Student: A cysteine with a second cysteine right beside it stands out at this site on a Zn-dependent oxidoreductase, an NADPH:quinone reductase from Halobacteria. The binder is a nanobody of 126 residues.

The target sequence is: MSQNDLSQEVACTLTEEQKRERSEEVRSRLITTYIGFEEFEDGVSIRFDGVDESLIAVAQFISAELQCCAFAEYELTVSPPYEETVLTIMGPDGTRQLFRDGLVNRLEAEAL

The starting nanobody is: EVQLVESGGGLVQPGGSLRLSCAASGFTMRLYITSWVRQAPGKGLEWIGRIWPNGNTEYNPSLKSLVTISRDNSKNTLYLQMNSLRAEDTATYYCARGRADFWLFEDEDDDDFDYWGQGTTVTVSS

Folding the sequences together gives this model.
């Protein structure tokens, strides 16, 4: 009944200060736990070490992405023996290159 | 290869309106944050606004009432509508592509754009 009103209120509501604070924390956790990635025809799959800090950081990344982007499908996967968190991002033509050139390249450069 | 080409600039009278275009090639524009920026003669860069992949727009508060950004995804083209133009709106207008869609890594304003167009010049003069 009122779902349309709520969905309008979700889009891109973070203040610049909130974005900075969340960015630093999430960025640090993703960088320090990053292991590697694989590419597919329609997306990327990114592996992060552990299921504590990395799981939370991946969930926060997805939550932020969903507020501003409406084209990609995000999967967060954890499986026995729970040693890794996997983020898979898929979408329309161009999605693979977008996330490879942006997110993945940034993680590769920062995670020495 | 990524390219951004602005067009639609020219001479316009004070109080007039103008619509600028930015045609993109080499990438799917709707997947990126894209922005309009201007530079008046002898001045620094002034951010006008941006459009997010989901279609939401943000504007420089000082310009918000005068400009509208839109995007035509079927033409891979970004637009800037300007109204009630004044002499101080005389500038070169650029479109720019934001770095990848992961906004958590875009905390440096000047470094957030990886490709720029050549610009289109608007002159507001009677």
């Amino acid at each position: 009944m009122s779902q349309n009103d709520l969905s309008q209120e979700v889009a891109c509501t973070l203040t610049e200060e909130q974005k900075r604070e969340r960015s630093e924390e999430v960025r640090s956790r993703l960088i320090t736990t990053y292991i590697g990635f694989e590419e597919f025809e329609d997306g990327v799959s990114i592996r992060f070490d552990g299921v504590d800090e990395s799981l939370i950081a991946v969930a926060q990344f997805i939550s932020a992405e969903l507020q501003c982007c409406a084209f990609a499908e995000y999967e967060l996967t954890v499986s026995p023996p729970y040693e890794e968190t996997v983020l898979t991002i898929m979408g329309p033509d161009g999605t693979r290159q977008l996330f490879r050139d942006g997110l993945v390249n940034r993680l590769e450069a920062e995670a020495l | 290869e990524v390219q951004l080409v602005e067009s639609g600039g020219g001479l316009v009278q004070p109080g007039g309106s103008l619509r600028l275009s930015c045609a993109a090639s080499g990438f799917t524009m709707r997947l990126y944050i894209t922005s309009w920026v201007r530079q008046a003669p002898g001045k620094g860069l002034e951010w006008i606004g941006r459009i997010w992949p989901n279609g939401n727009t943000e504007y420089n508060p000082s310009l918000k009432s005068l400009v509208t950004i839109s995007r035509d995804n079927s033409k891979n083209t970004l637009y800037l509508q300007m109204n009630s133009l004044r002499a101080e709106d005389t500038a070169t207008y650029y479109c720019a592509r934001g770095r990848a869609d992961f906004w958590l890594f875009e905390d440096e304003d000047d470094d957030d754009f990886d490709y720029w167009g050549q610009g289109t010049t608007v002159t507001v003069s009677s």

How do they meet?

Tutor: Every structure and outcome here comes from computation, with no measured affinity behind it. Numbering is sequential along each chain, not by an antibody scheme. That cysteine, target Cys68, meets the binder's CDR2 loop. CDR1 rests on target Phe71 and Leu98, while CDR3 reaches target Phe61, Arg27 and Arg106. Each mutant is compared with the parent, meaning the best design so far.

Student: Binder Asn54 hydrogen-bonds to the backbone of target Gln67 and Cys68, and binder Trp103 to that of Ala64. Binder Asn56 has no steady partner, while Phe105 lies against target Arg27, Ile31, Leu103 and Arg106. How does p.Asn54Trp/p.Asn56Leu/p.Trp103Val/p.Phe105Gln stack up against the parent?

Tutor: Behind it, in the prediction. The mutant cannot be placed reliably on the target. Disturbing two loops at once may remove too much support, but no single mutation can be blamed.

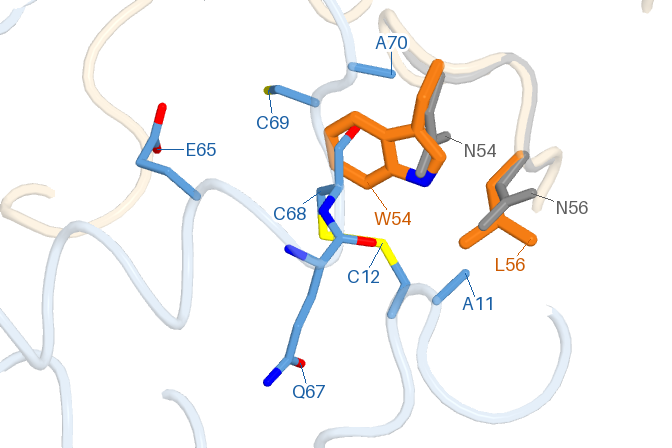
Mutations p.Asn54Trp/p.Asn56Leu are laid onto the parent's pose near target Ala11, Gln67 and Cys68, with old side chains gray, new ones orange and target residues blue. Only one of the repeated predictions is pictured each time, with dashes for its possible hydrogen bonds; some don't hold up in repeat predictions, and the text doesn't count them.

Student: Binder Ala100, in CDR3, only grazes target Leu98. Would p.Ala100Pro be a stronger or a weaker candidate?

Tutor: Neither; it is predicted to be equivalent. Proline meets target Leu98, Asp101 and Gly102, but the pose shifts and CDR2 loses contacts at target Gln67 and Cys68. The gains and losses may cancel.

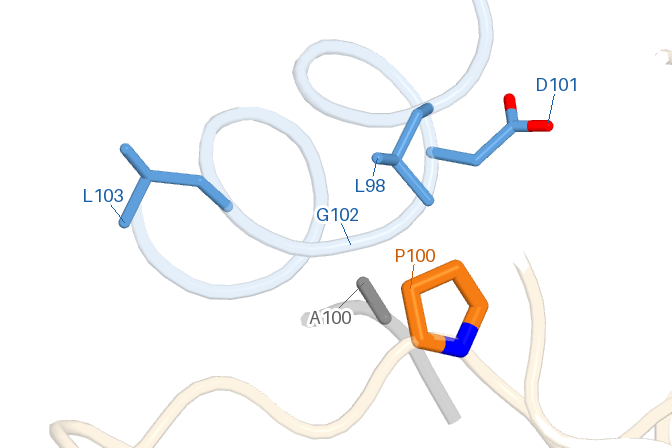
Mutation p.Ala100Pro is shown with target Leu98, Asp101 and Gly102.

Student: If we introduce p.Phe105Glu, replacing the ring between target Arg27 and Arg106, should we expect improvement?

Tutor: No, expect no meaningful change. Glutamate forms a salt bridge with target Arg106, and in a shifted pose binder Phe102 reaches target Leu98 and Gly102. That may offset losing the ring and some CDR2 contacts.

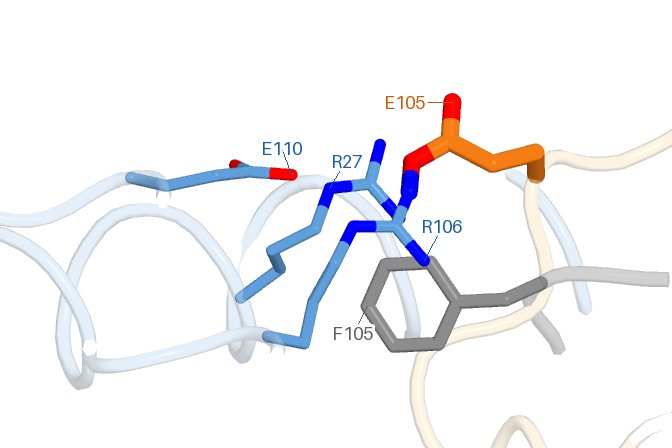
Mutation p.Phe105Glu appears near target Arg27 and Arg106, with the parent laid onto the new pose.

Student: How does trimming that same ring away, with p.Phe105Ala, affect recognition of the target?

Tutor: Predicted recognition looks essentially the same. Alanine just brushes target Ser23, while binder Trp103 picks up target Phe61 and Glu65. In this parent, neighbours seem able to compensate for the ring.

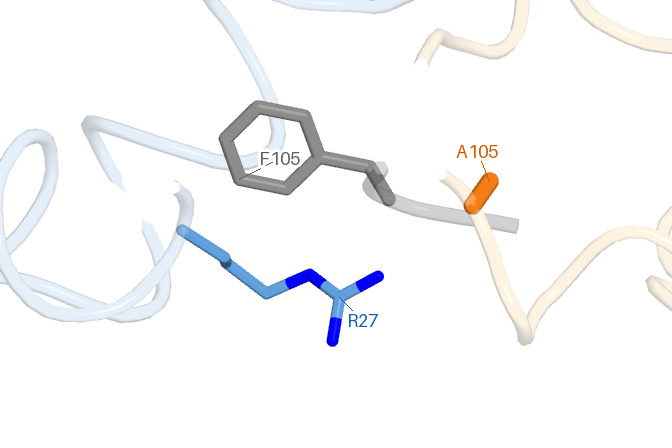
Mutation p.Phe105Ala appears beside target Arg27, with the parent laid onto the new pose.

Student: Binder Tyr32 touches target Leu98, binder Pro53 touches target Phe71, binder Asn54 holds the backbone around target Cys68, and binder Asp107 pairs with target Arg27. Does p.Tyr32Ala/p.Pro53Leu/p.Asn54Arg/p.Asp107Gly make the binder stickier?

Tutor: No, it is predicted to be less sticky, and no dependable arrangement emerges. Contacts in all three loops change together, so their separate costs are unknown.

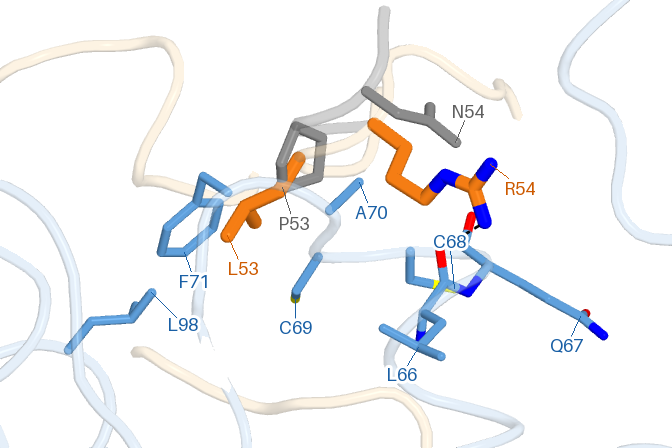
Mutations p.Pro53Leu/p.Asn54Arg are shown with target Gln67, Cys68 and Phe71.

Student: Binder Trp103 leans on target Ala64 and bonds to its backbone. Weaker or stronger: the binder with p.Trp103Ser?

Tutor: Weaker, as modelled, with its placement uncertain. Serine is probably too small and polar to supply the packing this position needs.

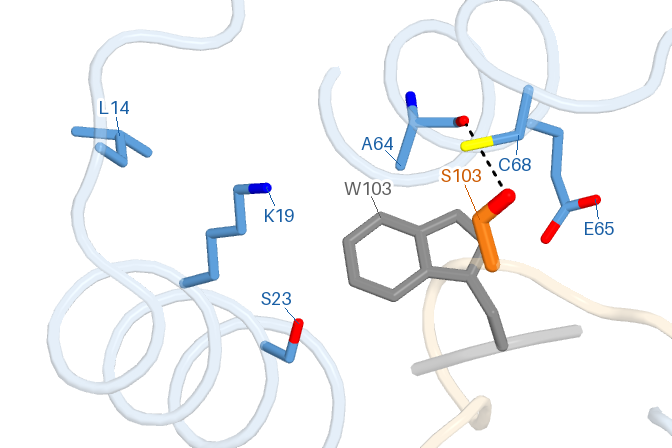
Mutation p.Trp103Ser is shown with target Ala64, Glu65 and Cys68.

Student: Binder Met29 has no steady contact, Leu104 touches target Ser23, Val26 and Phe61, and binder Asn54 and Trp103 bond to the target's backbone. How does p.Met29Phe/p.Asn54Asp/p.Trp103Ser/p.Leu104Val compare with the parent?

Tutor: It is predicted to fall behind, with no trustworthy pose. The serine is unfavorable alone and may be enough to explain this, so we learn little about the other mutations.

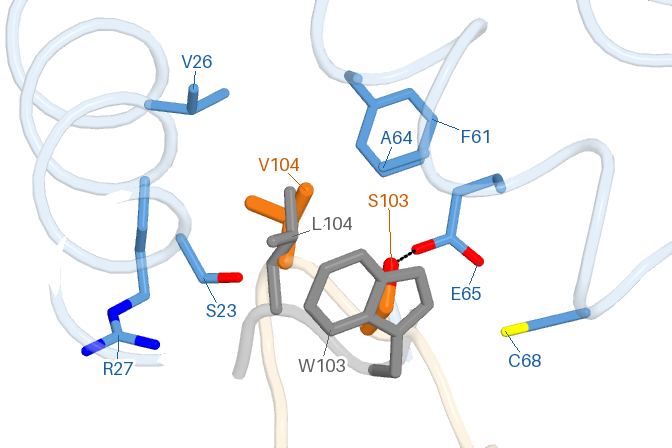
Mutations p.Trp103Ser/p.Leu104Val are shown with target Val26, Phe61 and Ala64.

Student: Binder Thr28, in CDR1, lightly touches target Asp93. Would p.Thr28Lys be a stronger or a weaker candidate?

Tutor: Weaker, it seems from the prediction. Lysine near aspartate sounds attractive, but nearby opposite charges don't guarantee a salt bridge. The mutant has no reliable placement, and the contacts don't explain the decline.

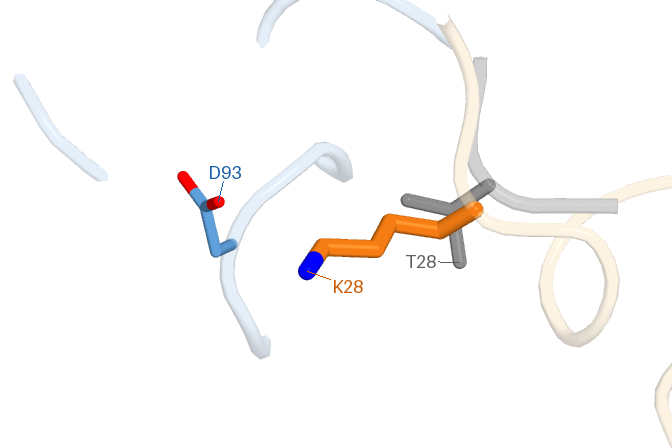
Mutation p.Thr28Lys is shown beside target Asp93.

Student: Back at the binder's ring between target Arg27 and Arg106, should we expect p.Phe105Asp to help?

Tutor: No, expect no real change. Aspartate only skims those arginines, but the pose shifts and binder Asp101 forms a salt bridge with target Arg106. Rearrangement may again make up the loss, and the starting design remains the parent.

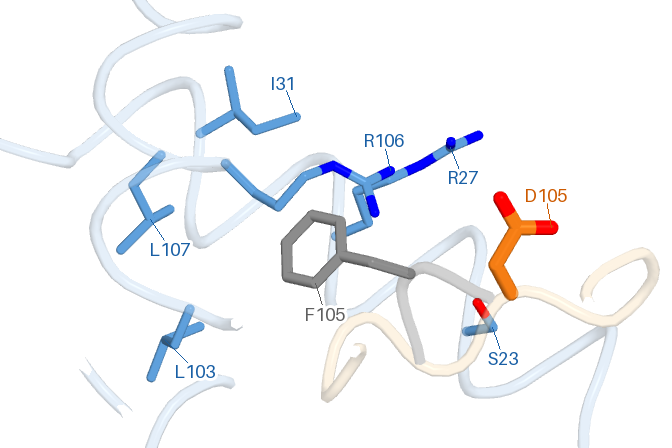
Mutation p.Phe105Asp is shown with target Ser23, Arg27 and Arg106.

Student: In CDR3, Phe102 grazes target Glu65 and binder Glu106 has no steady partner. Binder Trp103 sits on target Ala64, and binder Leu104 on target Ser23, Val26 and Phe61. Could you help me understand the effect of p.Phe102Ala/p.Trp103Ile/p.Leu104Ile/p.Glu106Pro on recognition?

Tutor: Predicted recognition improves, and this becomes the parent. The pose shifts: binder Ile103 meets target Cys69, and binder Ile104 nestles among target Phe61, Leu98, Phe99, Gly102 and Leu103. Binder Ala102 and Pro106 make little or no contact, and Asn54 loses some of its hold on target Cys68. Burying an aliphatic side chain in that hydrophobic patch plausibly helps, though the four mutations share the credit.

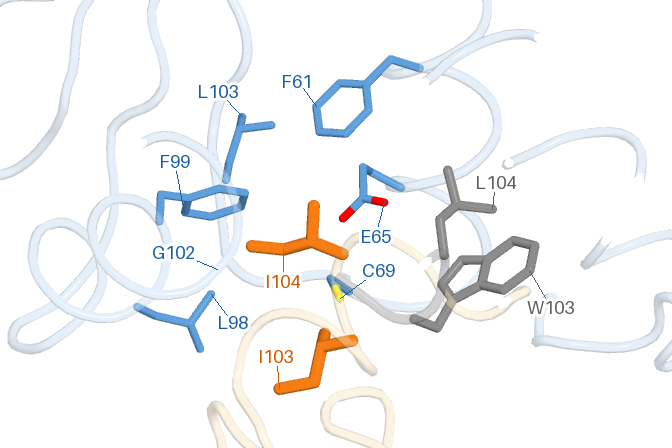
Mutations p.Trp103Ile/p.Leu104Ile appear with target Phe61, Cys69, Leu98 and Phe99, with the previous parent laid onto the new pose.

Student: Binder Ile103 now rests against target Cys69. Does p.Ile103Leu make the binder stickier?

Tutor: Yes, stickier by prediction, and the leucine is carried forward. It keeps target Cys69 and adds Cys68 and Leu98. Leucine is the same size as isoleucine but branches farther from the backbone, which probably fits this nonpolar surface better.

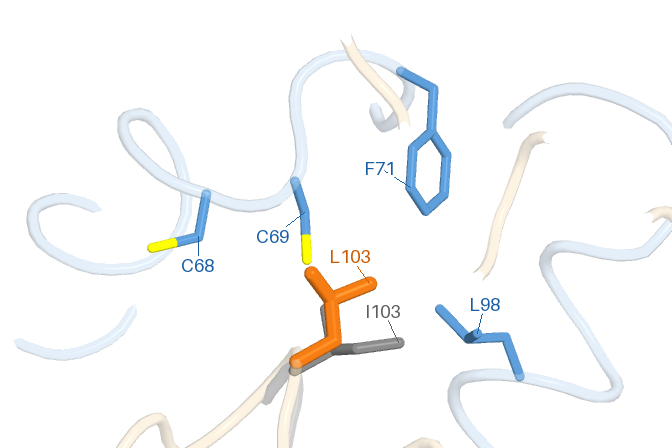
Mutation p.Ile103Leu is shown with target Cys68, Cys69, Phe71 and Leu98.

Student: In this parent, binder Asp101 lies against target Gly102 and forms a salt bridge with target Arg106. Weaker or stronger with p.Asp101Leu?

Tutor: Far weaker, as computed, and the pose becomes uncertain. Leucine has a roughly similar shape but no charge, which suggests that pairing with the arginine helps anchor the loop.

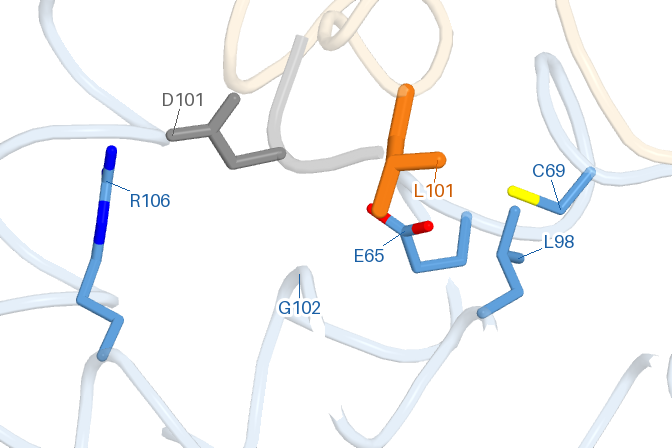
Mutation p.Asp101Leu is laid onto the parent's pose near target Leu98, Gly102 and Arg106.

Student: Binder Phe105 now contacts target Arg27, Phe61, Leu103 and Arg106. How does p.Phe105Tyr stack up against the parent?

Tutor: Behind it in predicted binding. Tyrosine keeps the arginines but loses target Phe61 and Leu103. Its hydroxyl is probably ill suited to the nonpolar part of that pocket.

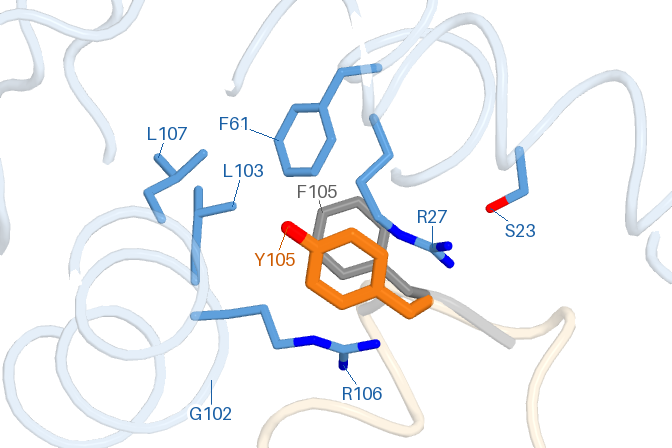
Mutation p.Phe105Tyr is shown with target Arg27, Phe61, Leu103 and Arg106.

Student: Binder Leu31, in CDR1, touches target Phe71 and Gly94. Would p.Leu31Ile be a stronger or a weaker candidate?

Tutor: Stronger, the prediction suggests, so it becomes the parent. Isoleucine keeps those contacts and adds target Leu98. Elsewhere, binder Asn56 gains a hydrogen bond to the backbone of target Ala11, though binder Glu58 comes near the like-charged target Glu16. Branching close to the backbone seems to suit this spot, the reverse of binder position 103.

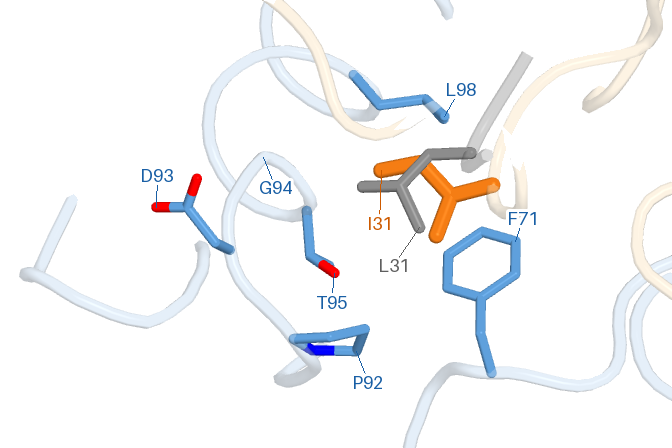
Mutation p.Leu31Ile is shown with target Phe71, Gly94 and Leu98.

Student: Binder Leu103 now sits against target Cys69, Phe71 and Leu98. If we restore the original residue with p.Leu103Trp, should we expect improvement?

Tutor: No, expect a large decline. Tryptophan lies instead against target Ser23, Phe61 and Ala64 and hydrogen-bonds to Glu65. As the pose shifts, binder Asp101 loses its salt bridge and binder Ile104 loses target Leu98. The bulky ring works in the starting loop, but here it apparently pulls its neighbours out of place.

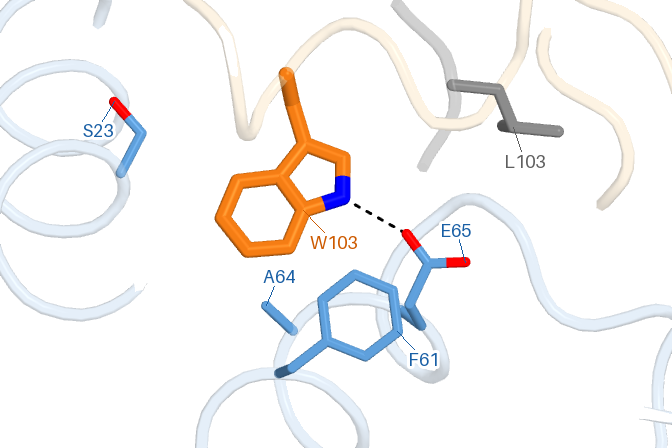
Mutation p.Leu103Trp appears with target Phe61, Ala64 and Glu65, with the parent laid onto the new pose.

Student: Binder Phe105 still touches target Phe61, Leu103 and the flanking arginines. What does p.Phe105Glu do to recognition in this parent?

Tutor: Predicted recognition suffers greatly. Glutamate forms salt bridges with target Arg27 and Arg106, yet the pose shifts and binder Ile104 loses target Leu98 and Phe99. The same mutation is neutral in the starting design, so the remodelled loop seems to depend on hydrophobic packing that charge pairs cannot replace.

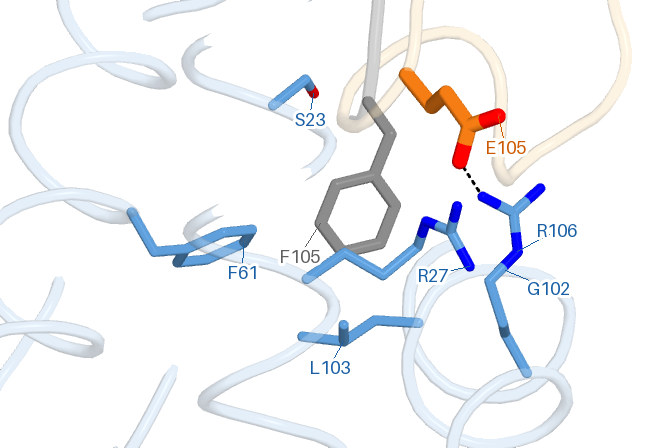
Mutation p.Phe105Glu is shown with target Arg27, Phe61 and Arg106.

Student: With binder Ile31 in place and that ring making the same contacts, does p.Phe105Tyr make the binder stickier?

Tutor: No, less sticky, as modelled. Tyrosine again gives up target Phe61 and Leu103, and binder Asn56 loses its bond to target Ala11. This supports the idea that the hydroxyl fits poorly.

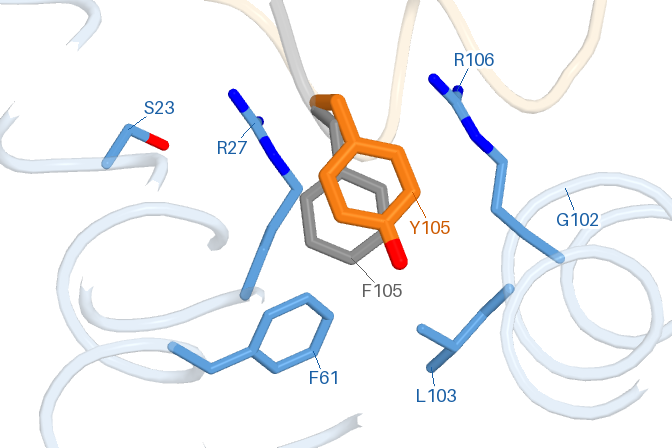
Mutation p.Phe105Tyr is shown among target Ser23, Arg27, Phe61 and Arg106.

Student: Which design comes out best overall?

Tutor: The one carrying p.Leu31Ile/p.Phe102Ala/p.Trp103Leu/p.Leu104Ile/p.Glu106Pro. It is predicted to bind far better than the starting nanobody, although confidence in its interface is only moderate.

Its sequence is: EVQLVESGGGLVQPGGSLRLSCAASGFTMRIYITSWVRQAPGKGLEWIGRIWPNGNTEYNPSLKSLVTISRDNSKNTLYLQMNSLRAEDTATYYCARGRADALIFPDEDDDDFDYWGQGTTVTVSS

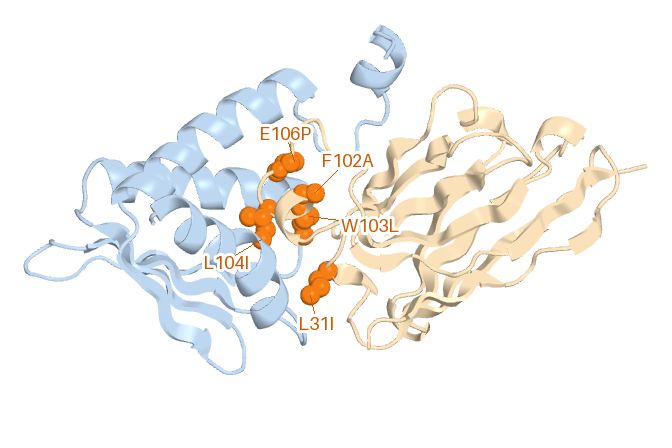
The whole final complex is shown with the target pale blue, the binder pale orange and the side chains that differ from the start as orange spheres.

Student: So what does this target want from a binder?

Tutor: The predictions favor closely fitted nonpolar side chains around target Leu98, Phe71 and Phe61. On the binder, that means isoleucine at 31, leucine at 103 and phenylalanine at 105. Binder Ile104 sits in the middle of the patch, though its benefit is never separated from the mutations that accompany it. Beside this core, they favor aspartate at binder position 101, paired with target Arg106.

Around the edge, binder Tyr32, Trp52 and Pro53 add packing, Thr28, Asn54 and Asn56 bond to the target's backbone, and binder Glu108 pairs with target Arg20. Most of these are not tested alone.

The predictions disfavor lysine at binder position 28 and serine at 103 in the starting design. Once CDR3 is remodelled, they disfavor leucine at 101, tryptophan at 103, and tyrosine or glutamate at 105. Above all, they favor keeping the fitted hydrophobic core over trading it for new salt bridges, even at a position that looks tolerant in an earlier pose.